User: The target is bacterial orotate phosphoribosyltransferase: MQNERQKLFELLFERSFLYRPEGFRLASGKISPYYLDCKKTTLCAEALPLIGKLMWQEVKNFTPEAVGGLTLGADPLVSAVCFQAGLEGTPLEGFIVRKEAKGHGTQNFIEGAVKKGMKAVILEDVVTTGGSSLKAVSRARDAGLEVLAVVALVDREEGGLEAIKAQGLSLISLFTINEFLDRLNG

The starting nanobody, numbered sequentially along its chain, is: QVQLQESGGGLVQPGGSLRLSCAASGLTRDVLFMSWYRQAPGKERELVATTDSQSGGPQYADSVKGRFTISRDNAKNTVSLQMNSLKPEDTAVYYCNLIEDSADDVDRYWGQGTQVTVSS

Predicted complex (target, then binder):
Amino acid sequence: MQNERQKLFELLFERSFLYRPEGFRLASGKISPYYLDCKKTTLCAEALPLIGKLMWQEVKNFTPEAVGGLTLGADPLVSAVCFQAGLEGTPLEGFIVRKEAKGHGTQNFIEGAVKKGMKAVILEDVVTTGGSSLKAVSRARDAGLEVLAVVALVDREEGGLEAIKAQGLSLISLFTINEFLDRLNG
Amino acid sequence: QVQLQESGGGLVQPGGSLRLSCAASGLTRDVLFMSWYRQAPGKERELVATTDSQSGGPQYADSVKGRFTISRDNAKNTVSLQMNSLKPEDTAVYYCNLIEDSADDVDRYWGQGTQVTVSS
Repeated sequence: MQNERQKLFELLFERSFLYRPEGFRLASGKISPYYLDCKKTTLCAEALPLIGKLMWQEVKNFTPEAVGGLTLGADPLVSAVCFQAGLEGTPLEGFIVRKEAKGHGTQNFIEGAVKKGMKAVILEDVVTTGGSSLKAVSRARDAGLEVLAVVALVDREEGGLEAIKAQGLSLISLFTINEFLDRLNG
Repeated sequence: QVQLQESGGGLVQPGGSLRLSCAASGLTRDVLFMSWYRQAPGKERELVATTDSQSGGPQYADSVKGRFTISRDNAKNTVSLQMNSLKPEDTAVYYCNLIEDSADDVDRYWGQGTQVTVSS
């Protein structure tokens, strides 16, 4: 696990972490000298087994019946975690939260076969201010799920932890932005 | 422009009650959460109560459980906070907070606040 965590970190650093002195315009409108595009790693064959193992180890502590998150960042994470749970023989339903309703049905933002009353963990690739996580939580709750926690690949430490905690939820992250900044300097 | 207007603050004696109200205008998308926060002088803003579009699961800070009740009127986009058995430590500026859905993220809005003072 610690060796696998370090291997995944190096993949994220090499493939997903970008530094530029002139900066990047973030979704918040702020300028940052660094950027994380986790999809360059989460869609990589070398990383995906590591992601599944490492995220499942955090997720399983909540004994969930379902895992899901907001498209597109969560999609490969949901598949990887469900795959890992399947190898262990643990029942788990995956779901995807859409950005737009599909036009009908009681779960009109949800893809997958989750049922009312299921306990769920929300997955995220990057948490910044927590907004996308909270959107996924709201839509999952509207579909009747009991949301237990948010588990993220990377926390950028831009207020997301506080925002998620303010809504009565835990945030667990595999990595923080400080690890990437330390690696950049080291 | 989304605007939040709080009302219902004031001065009350310990053991008294107040009802805060927050009305939202200018909304163009789904409202995901409506919440009340408070901030006492020299302290950090803290969550008091929150609710989502599913009204069956409000959440409260431990310090107000059993005394405060949050309620939401989705037709009017209004959230209220019934505050009973008030204590001096409830003295604070109370802020309405609203989280609106957006394409890739959410939009967050704050009211200007309403003062609640609990003093004998």

Advisor: All structures and binding effects here are predicted by computation, not measured in a laboratory.

User: How does the binder mutation T50L compare with the starting design in affinity?

Advisor: It is predicted to fall far short. T50, in CDR2, hydrogen-bonds to the target's Q167. Leucine is bulkier and has no hydroxyl, which may explain why the variant has no reliable pose.

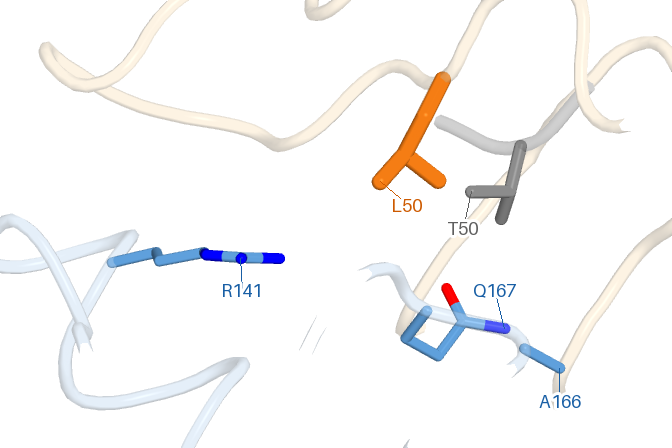
T50L near target R141, A166 and Q167, with the old side chain gray, the new one orange and target residues blue. The close-ups each come from a single predicted structure, whose polar contacts are dashed; the discussion ignores those that don't recur across predictions.

User: With L32Y, D101S, A103M and D105Q, does the binder become less sticky?

Advisor: Yes, much less in the prediction, with no convincing placement. In CDR1, L32 rests against target K135 and S138. In CDR3, D101 forms salt bridges with target K135 and R139, while A103 and D105 make backbone hydrogen bonds to K135. Removing two acids near these positive residues could hurt, though no mutation is isolated.

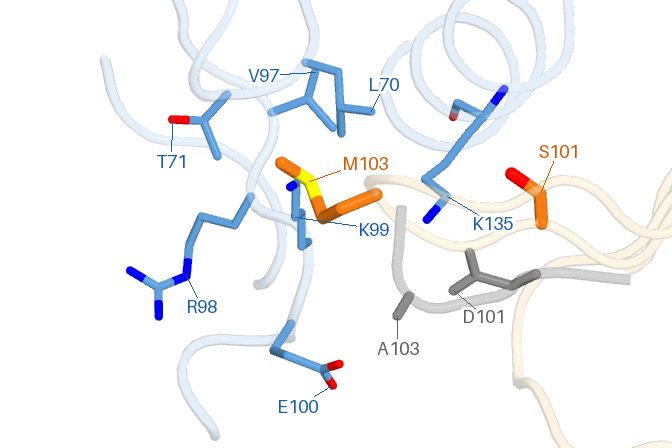
A103M and D101S overlaid on the earlier pose, near target K99, E100 and K135.

User: What happens to binding with S35L, D52N, A103V and V106D?

Advisor: It likely drops sharply, and the pose is uncertain. S35 only grazes target Q167, and A103 bonds to K135 through its backbone. D52N removes the charge paired with target R141, and V106D puts a charge where valine lies against target G131 and K135. Any of these could contribute.

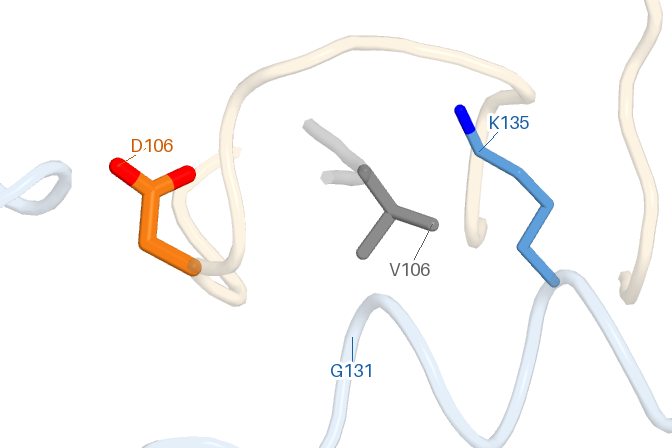
V106D overlaid on the earlier pose, beside target G131 and K135.

User: Does S53R improve binding?

Advisor: Yes, greatly, according to the prediction, and it becomes the current lead. In CDR2, serine's hydrogen bond to target D142 gives way to a salt bridge, which apparently outweighs arginine's closeness to the like-charged target R139. The binder's R29 also gains a salt bridge with target E100.

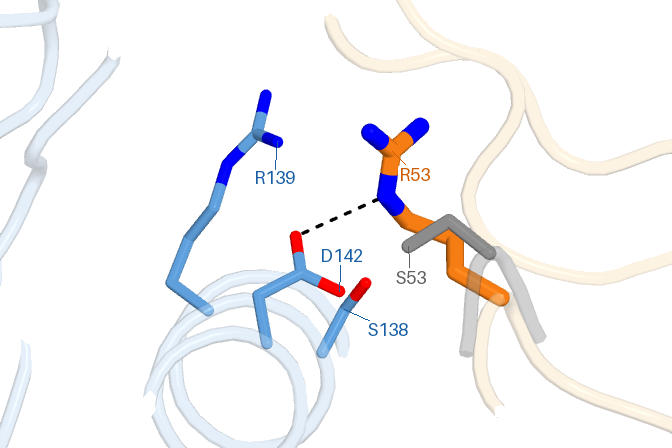
S53R beside target S138, R139 and D142.

User: How does a variant with D30Y, L32K, S35G and D101N compare with the current lead?

Advisor: Its predicted affinity is far lower, and no dependable pose emerges. D30 pairs with target R139, and D101 with both K135 and R139. Both acids disappear, while lysine replaces the leucine against K135, plausibly adding repulsion. S35G removes a side chain that just brushes target Q167.

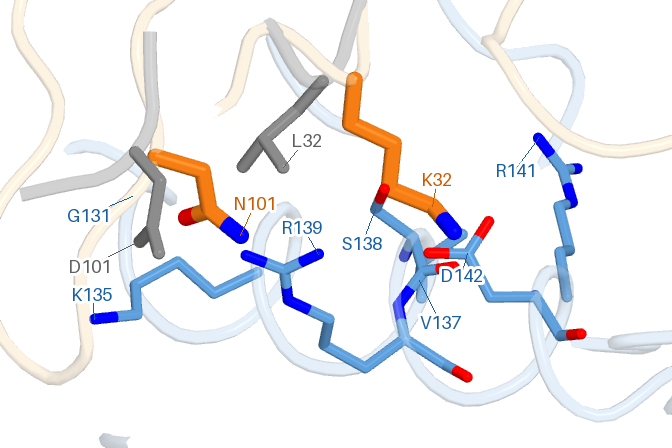
L32K and D101N overlaid on the earlier pose, near target K135, S138 and R139.

User: Do D30G, L32F, F33W and S102G make it less sticky?

Advisor: Yes, it is modelled as far less sticky, without a trustworthy pose. The acid facing target R139 goes, and glycine may loosen the backbone that bonds to K135. Larger rings could also crowd the target helices, where L32 meets K135 and S138, and F33 meets L134, S138 and Q167.

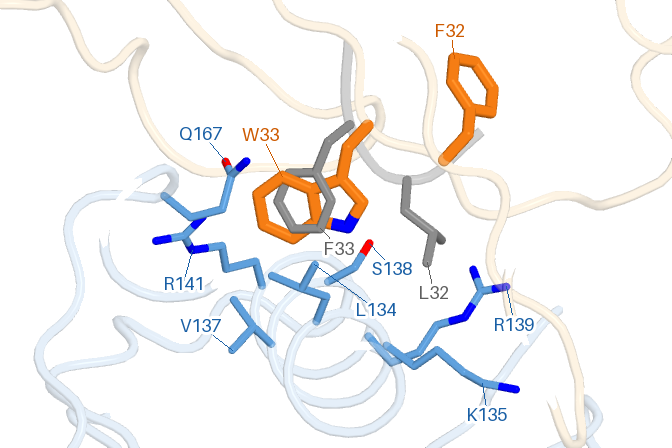
F33W and L32F overlaid on the earlier pose, near target L134, K135, S138 and Q167.

User: What happens to binding with R108Y?

Advisor: It likely stays put, so the current lead is unchanged. This CDR3 arginine hydrogen-bonds to the backbone of target T129, whereas tyrosine only skims T129, L134 and A163. That bond seems dispensable.

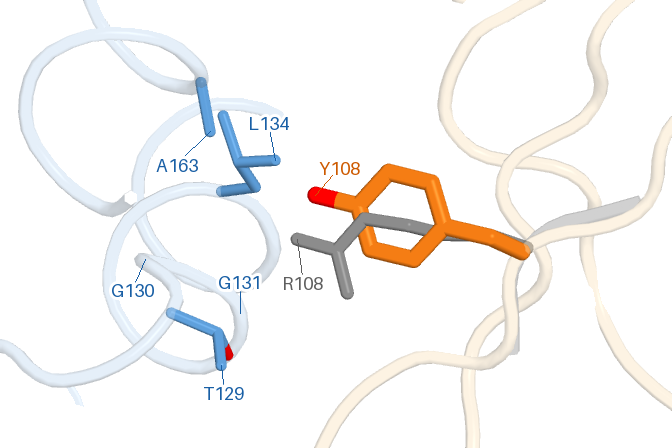
R108Y near target T129, L134 and A163.

User: Do D30E, D52T, G56D and S102A improve binding?

Advisor: Yes, the prediction improves, and all four are carried forward. E30 keeps the salt bridge to target R139, and A102 the backbone bond to K135. T52 gives up the salt bridge with target R141, but nestles against it and S138 and hydrogen-bonds to D142. D56 reaches target K116 for a salt bridge where glycine had no stable contact.

Elsewhere, the binder's L32, F33 and Y37 gain contacts with target S138, V137 and A166, respectively. Binder R53 no longer crowds R139, while R29 loses its salt bridge and L47 leaves A166. The credit cannot be divided among the mutations.

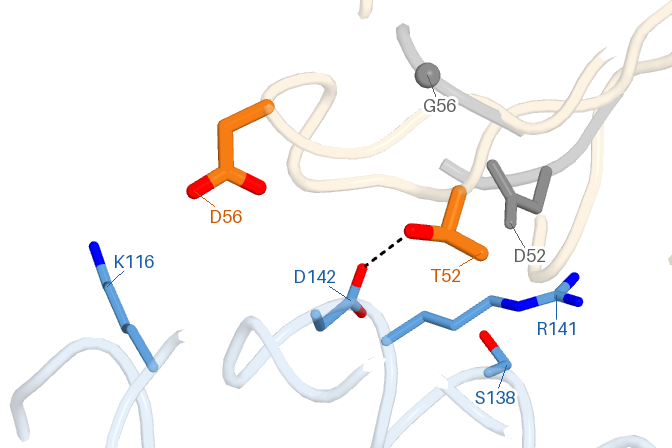
D52T and G56D with target K116, S138, R141 and D142.

User: How does the combination of F33Q, S35T, T50R and T52N measure up?

Advisor: It is computed to trail the current lead badly, with no credible placement. Glutamine replaces the ring covering target L134 and V137. Arginine and asparagine replace the compact threonines bonded to target Q167 and D142, and S35T adds bulk near Q167. Lost hydrophobic contact and crowding are both plausible causes.

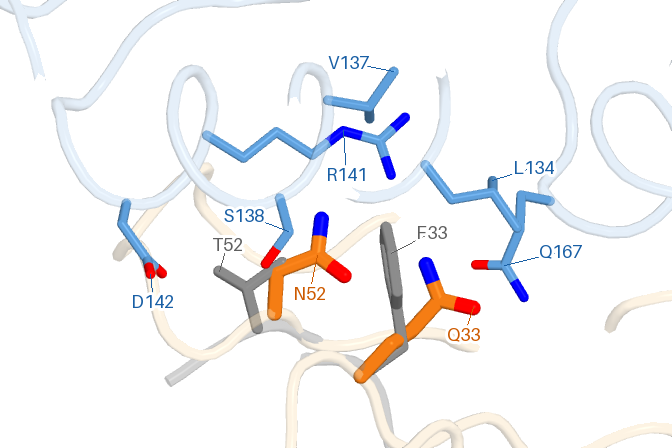
F33Q and T52N overlaid on the earlier pose, near target L134, V137, R141 and D142.

User: Does S55P make the binder less sticky?

Advisor: Yes, it is predicted to be less sticky, and serine stays. Neither residue touches the target consistently, so the contacts offer no explanation. Proline may restrict the shape of CDR2.

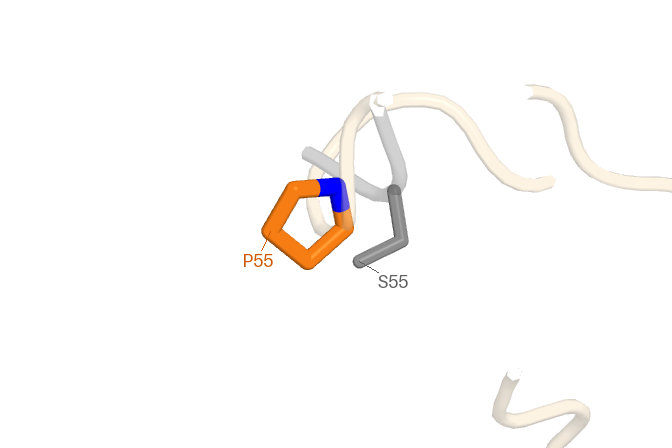
S55P, with no target residue close enough to draw.

User: What happens with T52R, D56E, Q59Y and A102D?

Advisor: Binding likely falls steeply, and the pose is unresolved. T52 and Q59 both lie against target R141, so arginine at 52 could bring repulsion and tyrosine at 59 could crowd it. D56E lengthens the acid paired with target K116, and A102D adds charge where the backbone bonds to K135. Their separate effects are unknown.

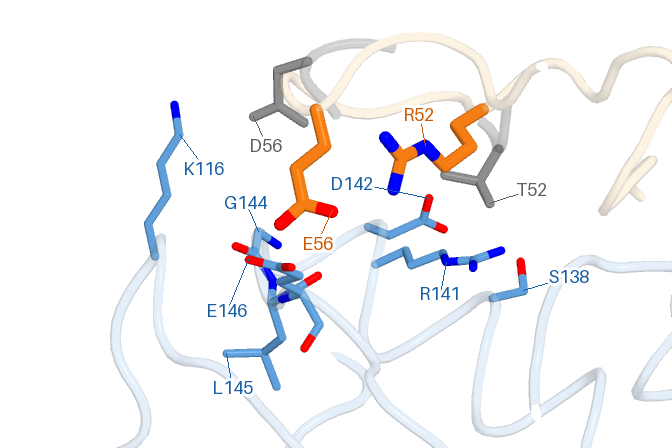
T52R and D56E near target K116, R141 and D142.

User: Do Q54S, P58I, A103P and R108H improve binding?

Advisor: Yes, in the model, and this set becomes the current lead. S54 retains glutamine's packing and backbone bond with target D142. Position 58 still has no lasting contact, P103 loses the backbone bond to target K135, and 108 remains peripheral near L134. Binder D56 gains contact with target G144, but these changes do not clearly explain the improvement.

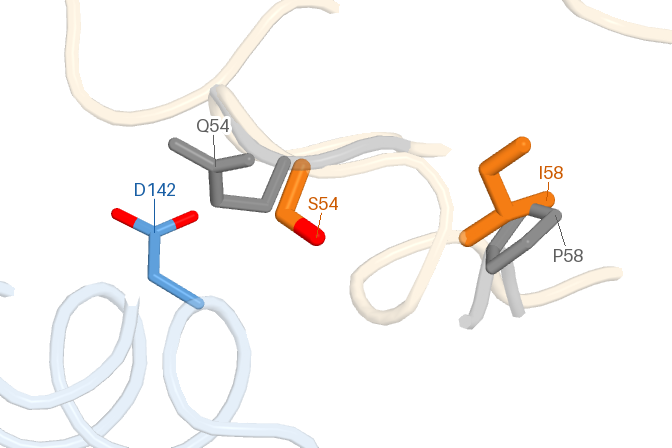
Q54S and P58I with target D142.

User: How does a variant with T52V, R53G, G57T and D101A compare?

Advisor: It is expected to bind far more weakly. V52 still touches target R141 and D142 but lacks threonine's hydrogen bond. G53 loses the backbone bond to D142, and A101 the salt bridge to target K135. Binder S54 also stops packing against D142, and D56 leaves target K116 and G144. T57 adds packing and a hydrogen bond to R141's backbone, apparently too little to compensate.

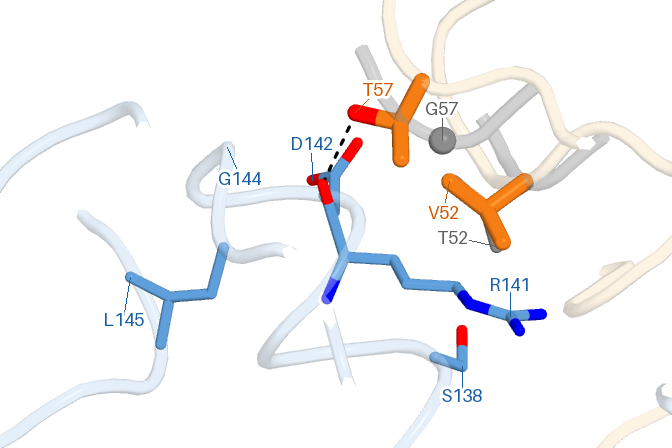
T52V and G57T near target S138, R141 and D142.

User: With L32R, F33Y, T50S and D105R, is it less sticky?

Advisor: Yes, far less by prediction, with no reliable pose. L32 and D105 both contact target K135, so two arginines there could be repelled. D105's hydrogen bond to target T129 is also at risk. F33Y adds a hydroxyl to the ring on target L134 and V137, and T50S removes a methyl beside Q167.

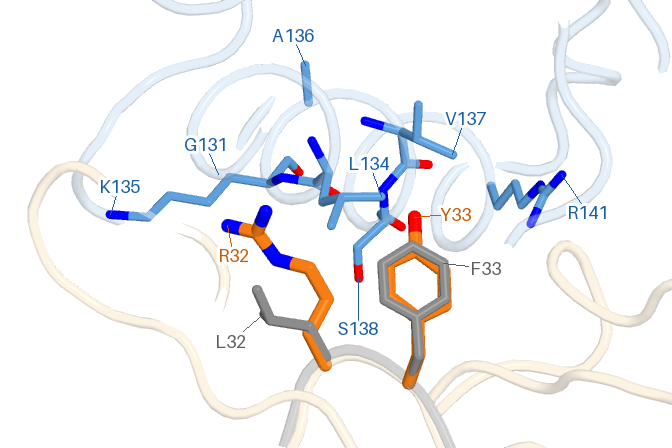
F33Y and L32R overlaid on the earlier pose, near target L134, K135, V137 and S138.

User: What happens to binding with S35A, G57L, Q59R and D105P?

Advisor: It likely goes down a long way. A35 loses the hydrogen bond serine now makes to target Q167. P105 rests on target T129 but loses the bonds to T129 and K135. R59 bonds to the backbone of target G168, yet sits near the positive R141, and binder D56 slips off G144. L57 gains packing on target R141, G144 and L145, and binder D104 gains bonds to T128 and T129, but the losses and repulsion seem to dominate.

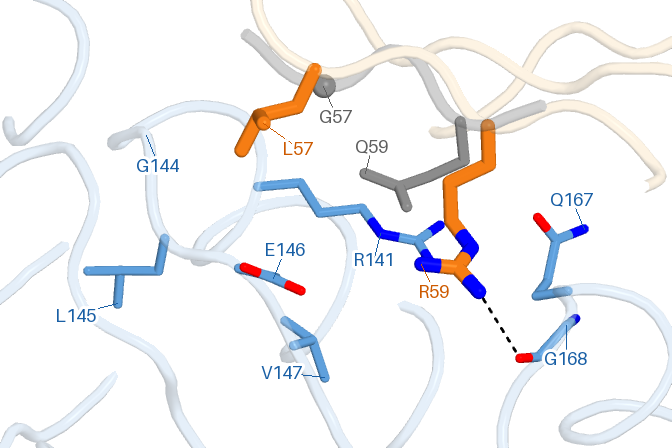
Q59R and G57L near target R141, G144, L145 and G168.

User: Do F33W, S54T, I99V and D101Y improve binding?

Advisor: No, predicted binding is much worse, and the placement is uncertain. Tryptophan enlarges the ring against target L134 and V137, and tyrosine removes the acid paired with K135. S54T adds a methyl by target D142, while I99V trims a marginal contact with L134 and Q167. No single cause can be assigned.

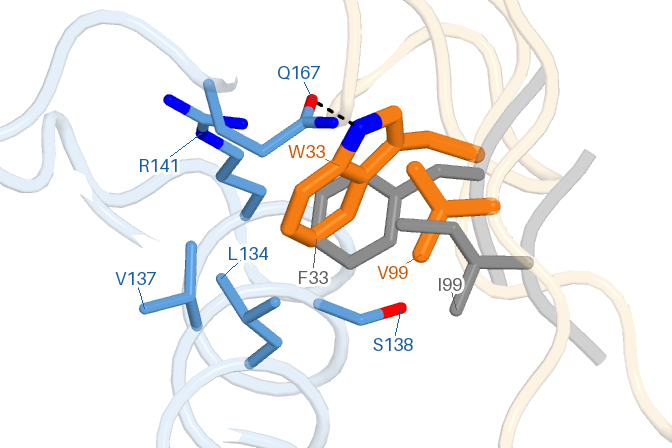
F33W and I99V overlaid on the earlier pose, near target L134, V137 and Q167.

User: Which design is best overall, and what does this target want?

Advisor: The best carries D30E, D52T, S53R, Q54S, G56D, P58I, S102A, A103P and R108H. It has a confidently modelled interface and is predicted to bind far better than the start: QVQLQESGGGLVQPGGSLRLSCAASGLTREVLFMSWYRQAPGKERELVATTTRSSDGIQYADSVKGRFTISRDNAKNTVSLQMNSLKPEDTAVYYCNLIEDAPDDVDHYWGQGTQVTVSS

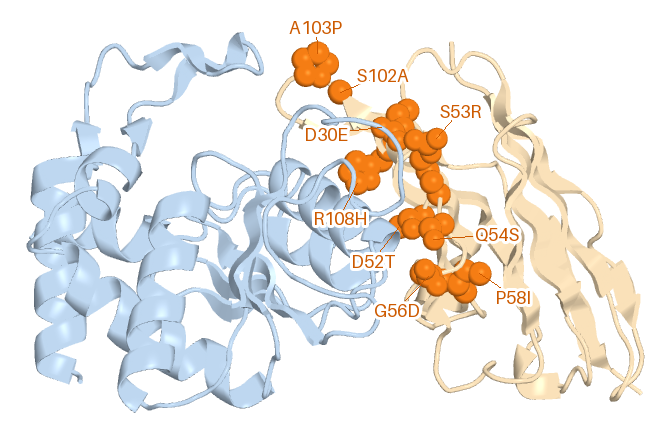
The final complex, with the target pale blue, the binder pale orange and side chains that differ from the start as orange spheres.

The predictions favor acids at binder positions 30, 56 and 101, facing target R139, K116 and K135. They favor hydrophobic L32, F33 and V106 along the target helix spanning G131 to S138, and small hydroxyl side chains at 35 and 50 for target Q167, supported by framework Y37. Target D142 is held by the binder's T52, R53 and S54. Arginine at 53 gives the clearest single gain, although its final bond is through the backbone. Position 108 is tolerant.

The predictions disfavor leucine at 50 and proline at 55. They also suggest avoiding added positive charge near target K135 or R141, replacing L32 or F33, and removing the acid at 101, though those lessons come only from steps with several mutations at once.